# Designing a minibinder against a Sphingomonas M15 peptidase

The target is an M15 family peptidase from Sphingomonas, possibly a single domain of the full protein. The site spans a surface helix, a short strand and the loops around them. The binder is a 63-residue miniprotein that lays two helices across it.

Target sequence: MMALLGDPNSQRMKGLTATESVGPFRATGLKPALASLRSVLATVLRKYPTLNGILGYNGMHLIRKTRNGASYSNHSWGIAIDFVIGVDAPPYGAGYSMRGLDVMVPHFHRAGWYWGGGYRSIGRKDAMHFECGLALVRSFQL

Starting binder: MSAEDKVFEEFLKKSEKLLEKYLKKEKKAKKKSKKSVRKIEEEFFREFLKLFREYMKKMEKLQ

Predicted structure:
Amino acid sequence: MMALLGDPNSQRMKGLTATESVGPFRATGLKPALASLRSVLATVLRKYPTLNGILGYNGMHLIRKTRNGASYSNHSWGIAIDFVIGVDAPPYGAGYSMRGLDVMVPHFHRAGWYWGGGYRSIGRKDAMHFECGLALVRSFQL
Amino acid sequence: MSAEDKVFEEFLKKSEKLLEKYLKKEKKAKKKSKKSVRKIEEEFFREFLKLFREYMKKMEKLQ
């Protein structure tokens, strides 16, 4: 990502970063990533309306390095998002953290987003993480 | 319908069938304990990963 997008702290990246609605909530991120996210979420929520009102997020844009300090997290460019799905919501439909993930994954992947649960160590935190792939970022033509 | 669309629709159908299976098991496990629900969630995630990897392999062959 550094080679494609440069320093996440640059004025160029600040100018390409916005806070916009993506449907179920407002998020701060890279403008074309927000547009892609909005499109995917529109498809997902139309097909699976039970996610309406319970789908949220725990962050999209946050400039930070990895724990080793060797590289920036993809959140640093606003091209990664961590979802949350409701809290205690009986019946089981409202407590659908993994089920909401399942139905969203095909649509995100078709749109060029990588799913954290598919390419990283298995864990619920990684399983709620999605990030723009290289091909998708290149298609932004920045 | 393209070959890519057929592979995608197959993945989607299998994912939805897996979800239906999970919902039935979750409903029964909820009556027992939180540990039983967690076990079903872990089983579902493993099964979904298998579907995802199968989908990825098929898509890779189409390139």
């Amino acid at each position: 990502m550094m080679a494609l997008l440069g320093d996440p702290n640059s004025q160029r990246m600040k100018g390409l970063t916005a806070t916009e609605s993506v449907g179920p909530f407002r998020a701060t991120g890279l403008k074309p990533a927000l547009a892609s996210l909005r499109s995917v979420l529109a498809t997902v929520l139309r097909k699976y309306p039970t996610l309406n009102g319970i789908l949220g997020y725990n962050g999209m844009h946050l400039i930070r390095k990895t724990r080793n300090g060797a590289s920036y997290s993809n959140h640093s460019w606003g091209i990664a998002i961590d979802f949350v799905i409701g809290v205690d919501a009986p019946p089981y439909g409202a407590g659908y953290s993994m089920r909401g993930l399942d139905v969203m994954v095909p649509h995100f992947h078709r749109a060029g987003w990588y799913w954290g649960g598919g390419y990283r160590s298995i864990g619920r935190k990684d399983a709620m993480h999605f990030e723009c792939g290289l091909a998708l970022v290149r298609s932004f033509q920045l | 319908m393209s070959a890519e669309d057929k592979v995608f629709e197959e993945f989607l159908k299998k994912s939805e069938k897996l979800l239906e299976k999970y919902l039935k098991k979750e409903k029964k496990a909820k009556k027992k304990s939180k540990k039983s629900v967690r076990k079903i969630e872990e089983e579902f995630f493993r099964e979904f990963l298998k579907l995802f990897r199968e989908y990825m392999k098929k898509m890779e062959k189409l390139q």

Every structure and binding outcome here is computed, not measured. Each design applies one or more swaps to the incumbent, the best binder so far.

At the start, binder helix 1 rests F8 and F11 on the target's P106, and L19 and L23 on its R99. Binder D5 forms a salt bridge with target R110, and binder E16 hydrogen-bonds to target Y48. Helix 2 gathers F45, F48, L49 and F52 around the target's W115, with Y55 and M56 against its H109.

## The face around target W115

Design 1 is F8E + E41D + F48Y + L49E. With these swaps included, the binder is predicted to underperform the incumbent, and it finds no reliable pose. Binder F8 lay on target P106 and R110, and binder F48 and L49 on target W115, while binder E41 had no stable partner. Adding charge and polarity to hydrophobic contacts is a plausible cause, though no one swap can be blamed.

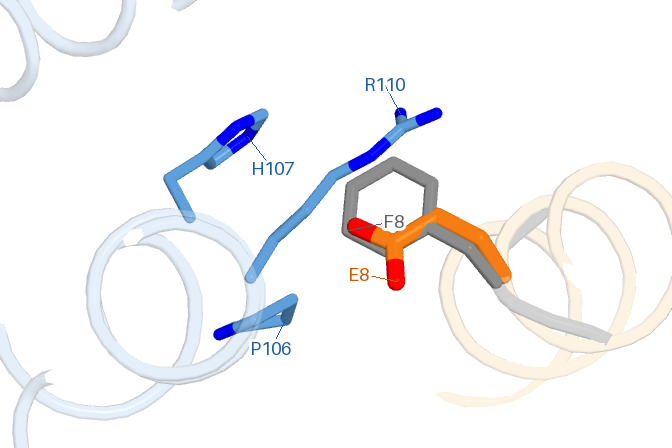
F8E on the starting pose near target P106, H107 and R110, with the old side chain gray, the new one orange and target residues blue. Only one of the repeated predictions is pictured each time, with dashes for its possible hydrogen bonds; the text counts only contacts that most of the models share.

Design 2 is F45L. Predicted affinity after the swap improves. The phenylalanine leaned on target W115, whereas the leucine settles among target M98, I122 and A127, perhaps because a smaller, flexible side chain fits there more easily. Binder L19 also gains a backbone hydrogen bond to target D102. F45L is carried forward.

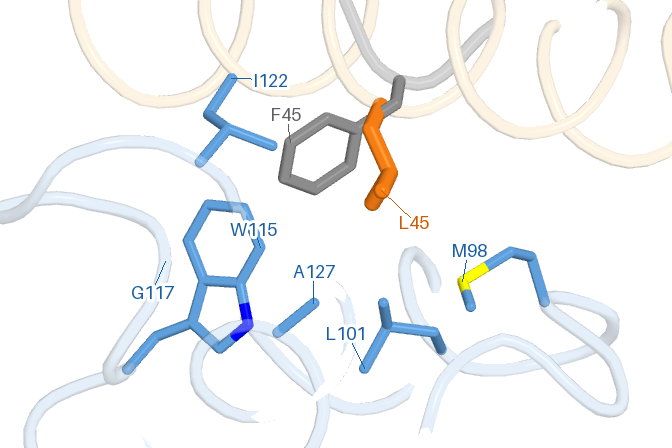
F45L with target M98, W115, I122 and A127.

Design 3, L45I, is predicted to reduce affinity relative to the incumbent. Isoleucine keeps target M98 and I122 but loses A127. The two side chains are equally large and similarly hydrophobic, so branching next to the backbone probably suits this spot less well. Leucine stays.

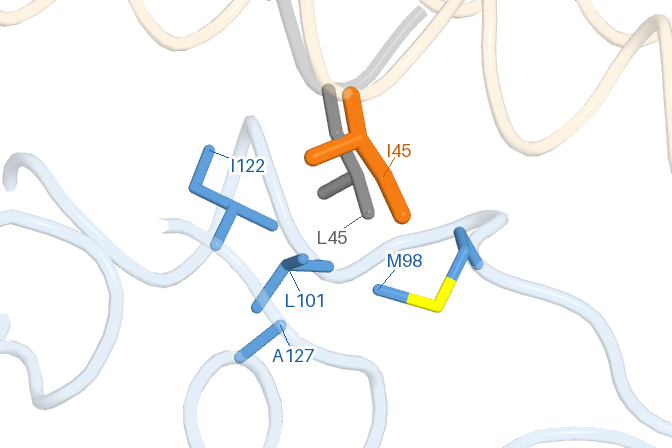
L45I with target M98, I122 and A127.

## The loop around target M98 and R99

Design 4 is E16L + L18I + L19R + R38E. Carrying this set, the binder is expected to fall behind the incumbent. Binder position 16 gives up its hydrogen bond to target Y48. Arginine at 19 forms a salt bridge with target D102 but loses the leucine's contact with target R99 and G100. Binder positions 18 and 38 contribute little before or after. The new charge pairing apparently cannot repay the losses, and the set is dropped.

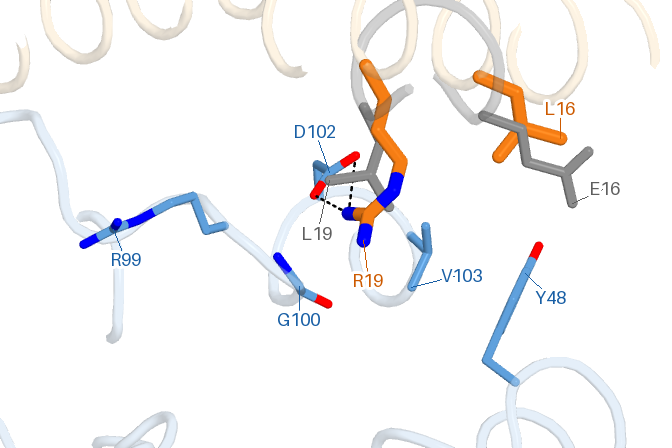
L19R and E16L with target Y48, R99, G100, D102 and V103.

Design 5 is E41F. Modelled affinity after this swap rises. The glutamate touched target M98 and paired with target R124; the ring instead spreads over target A94, S97, M98 and L101. The binder shifts, gaining a hydrogen bond from its S15 to target D102 and losing the one from its E16 to target Y48. Covering nonpolar surface may outweigh an exposed salt bridge here. The incumbent now holds F45L + E41F.

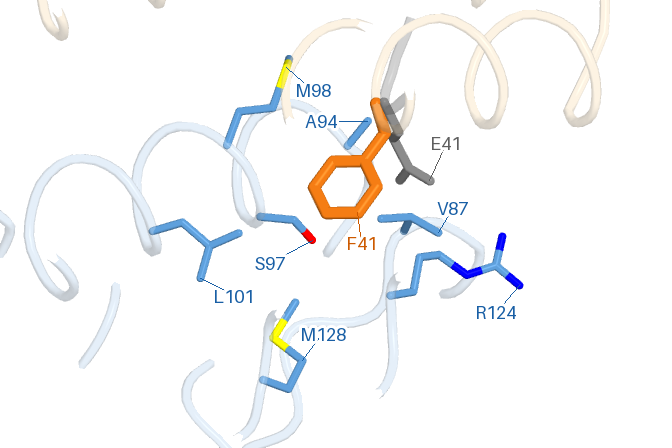
E41F with target A94, S97, M98, L101 and R124.

## Both helices, from center to rim

Design 6, F8W + S15D + L45M + F48Y, is predicted to reduce affinity sharply and yields no dependable pose. It enlarges the binder rings resting on target P106 and W115 and alters the side chain against target I122 and A127. It also puts a negative charge where binder S15 hydrogen-bonded to the acidic target D102. Crowding or repulsion could be responsible.

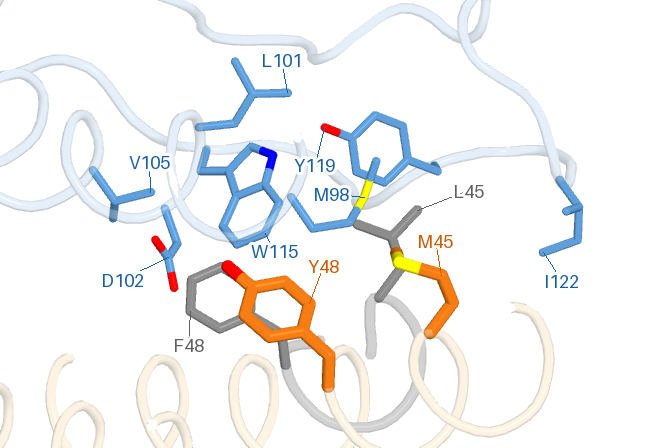
F48Y and L45M with target D102, V105, W115 and I122.

Design 7 is F11A + Y22N + R38P + M56W. With these included, the binder is predicted to trail the incumbent badly, with no settled pose. Binder F11 and Y22 lose the rings that covered target P106 and M98, and a bulky tryptophan replaces the methionine on target H109. Proline removes a positive charge near target R124 but may disrupt helix 2.

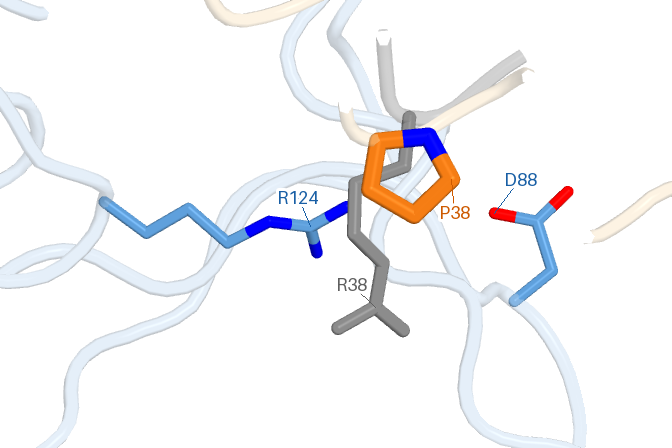
R38P with target D88 and R124.

Design 8 is L23E. Predicted affinity after it drops. The leucine, in helix 1, lay against target G95, and the glutamate instead forms a salt bridge with target R99. Such a pair competes with water and may be worth less than the lost packing. L23 stays.

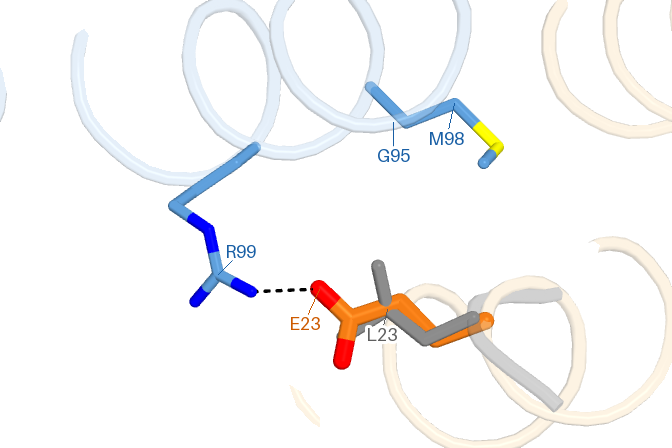
L23E with target G95, M98 and R99.

Design 9, F8K + F41L + E42I + L49F, is predicted to weaken binding greatly. Lysine at binder position 8 replaces packing on target P106, H107 and R110 with a like charge beside R110, and binder D5 loses its salt bridge. Helix 2 moves: L41 and the previously idle position 42 meet target Y119, and position 49 trades target G118 and I122 for W115, G116 and G117. Repulsion is one likely contributor among several.

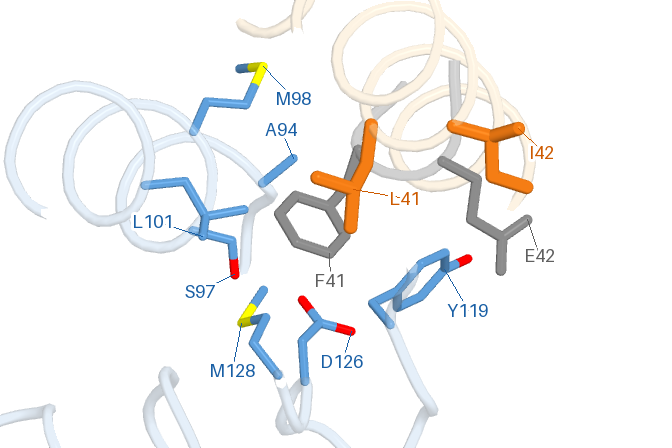
F41L and E42I with target A94, S97, M98, L101 and Y119.

## The aromatic positions of helix 2

Design 10 is F48W. With this swap alone, the binder is predicted to fall far short of the incumbent and has no reliable pose. Binder F48 sits among target D102, V105 and W115, in a space that seems too tight for an indole.

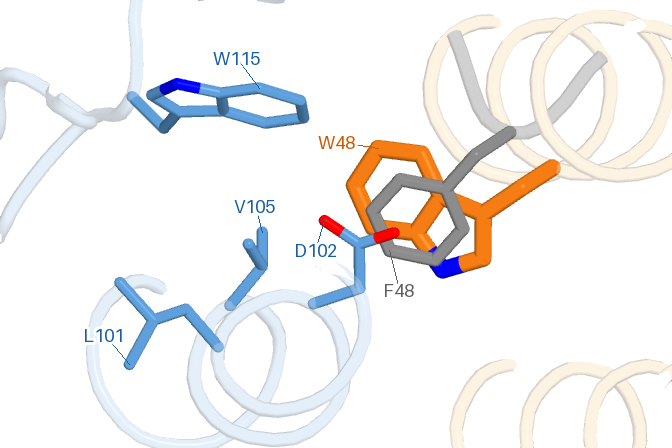
F48W with target L101, D102, V105 and W115.

Design 11 is F41Y. Computed affinity afterwards is about unchanged. Tyrosine keeps target A94, S97 and M98 and exchanges L101 for P90 and R124. This edge position seems open enough for a hydroxyl, but the incumbent keeps F41.

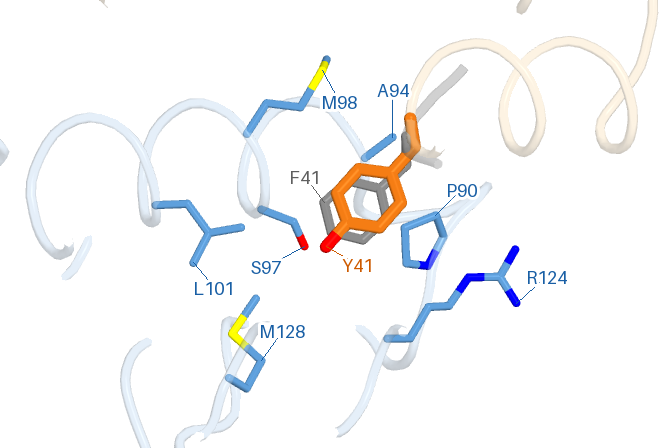
F41Y with target P90, A94, S97, M98, L101 and R124.

Design 12, F48Y, is predicted to reduce affinity severely, leaving no trustworthy pose. Among target D102, V105 and W115, even an added hydroxyl appears to lack room or a suitable partner. This swap could by itself account for design 6, and may have contributed to design 1.

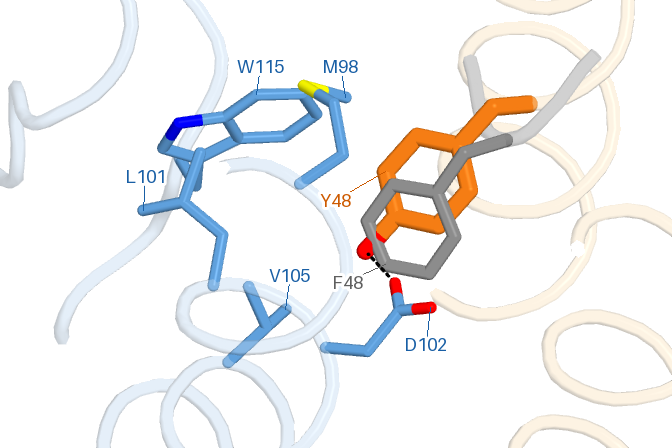
F48Y with target D102, V105 and W115.

## The contacts near target A94 to S97

Design 13 is L23F + F41E + F44R + L45N. With this combination, the binder is expected to rank far below the incumbent. In a shifted pose, binder F23 moves from target G95 to R99, and E41 only grazes target Y96. Binder R44 leaves target M98 and pairs with D102, while binder N45 leaves target I122 and A127 to hydrogen-bond with G95 and S97. These polar links seem a poor exchange for a hydrophobic cluster.

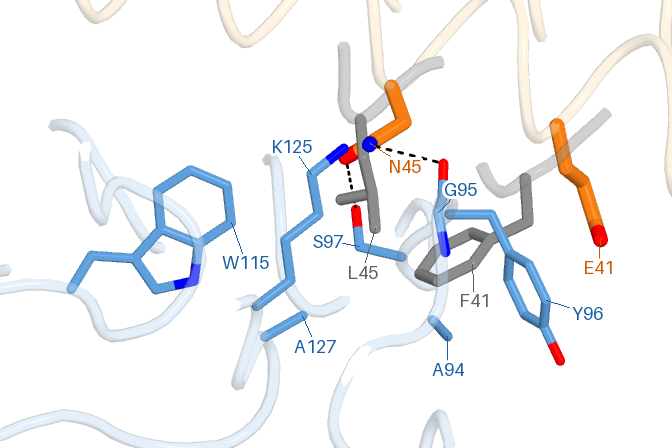
L45N and F41E with target A94, G95, Y96, S97 and A127.

Design 14 is V37A. Predicted affinity after the swap is much lower. The valine only brushed target A94, and alanine has no lasting contact. The pose shifts, and binder S15 loses its hydrogen bond to target D102. So slight a direct contact does not explain so large an effect.

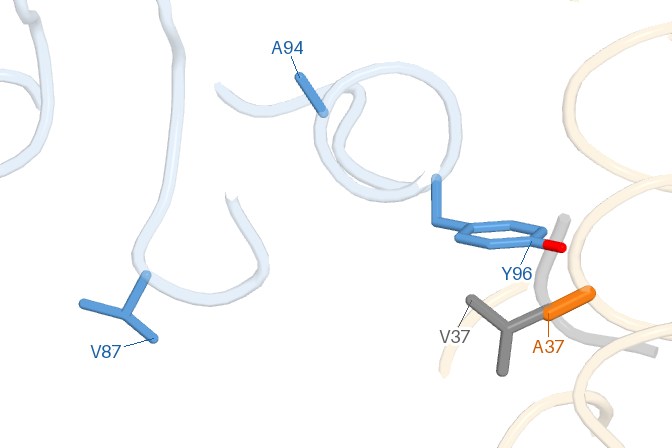
V37A with target V87, A94 and Y96.

## The surface along target V105 to R110

Design 15, F8Y, is predicted to cut affinity steeply, and no dependable pose emerges. Binder F8 fits against target P106, H107 and R110. As at binder position 48, the fit may leave no place for a hydroxyl.

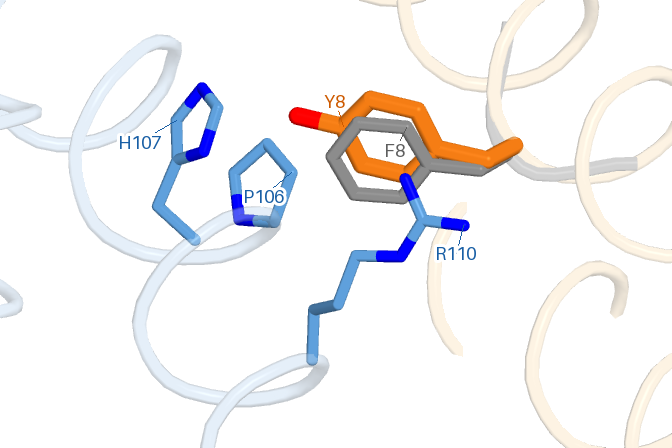
F8Y on the incumbent's pose, with target P106, H107 and R110.

Design 16 is F52K. With it included, the binder is predicted to underperform the incumbent by a wide margin, again without a settled pose. Binder F52 covers target V105, H109, W115 and G118. Lysine removes that flat surface and probably pushes a charge into a largely nonpolar patch.

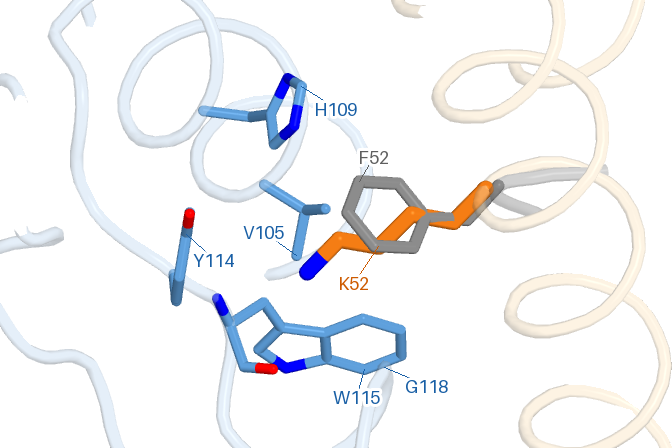
F52K on the incumbent's pose, with target V105, H109, W115 and G118.

Design 17 is L12V + F41E + L49I + F52Y. Predicted affinity after these swaps improves. Binder V12 stays on target P106, and I49 moves from target G118 and I122 onto W115. Binder Y52 keeps target V105, W115 and G118 but not H109, while the restored E41 merely skims target Y96, S97 and M98. The binder shifts, bringing its F11 onto target V105 and its S15 against target D102 and V103. No swap can be credited separately, but a ring at binder position 41 is evidently dispensable in this setting. All four swaps are kept.

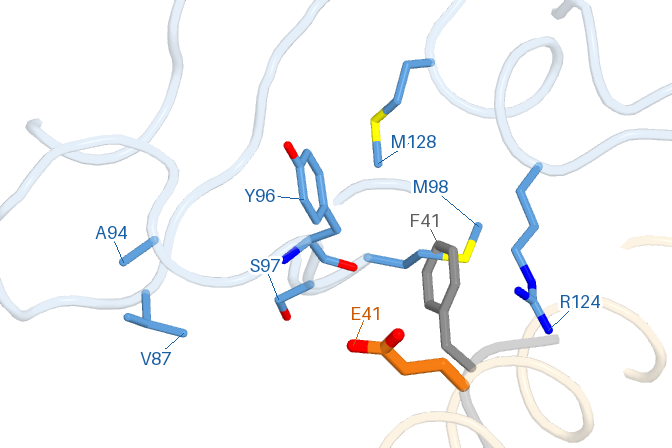
F41E with target A94, Y96, S97, M98 and R124.

## The whole interface

Design 17 is the best overall. It differs from the start by L12V + F45L + L49I + F52Y, has a confidently modelled interface, and is predicted to bind far better than the starting binder.

Final binder: MSAEDKVFEEFVKKSEKLLEKYLKKEKKAKKKSKKSVRKIEEEFLREFIKLYREYMKKMEKLQ

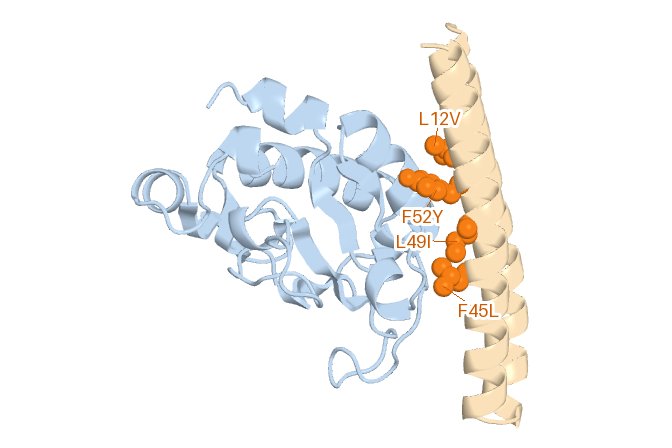
The final complex, with the target pale blue, the binder pale orange and side chains that differ from the start as orange spheres.

The predictions favor a hydrophobic face covering the target's V105, P106 and W115. Binder positions 8 and 48 want phenylalanine, and even tyrosine is costly at either. Position 52 favors an aromatic ring over lysine, with tyrosine accepted in the final combination. Position 45 prefers leucine to phenylalanine or isoleucine, and ends up between target M98 and W115, with binder I49 alongside.

Around that core, the predictions favor keeping binder L19 and L23 against the loop bearing target R99, and keeping V37 although its role is unclear. The final model also retains polar links from binder D5, E16 and Y55 to target R110, Y48 and H109, respectively, though none is tested alone. Binder position 41 depends on context, taking an aromatic ring in one pose and glutamate in another. The changes to avoid are enlarging the rings at 8 and 48, placing charge in the core, and giving up hydrophobic packing merely to gain a salt bridge.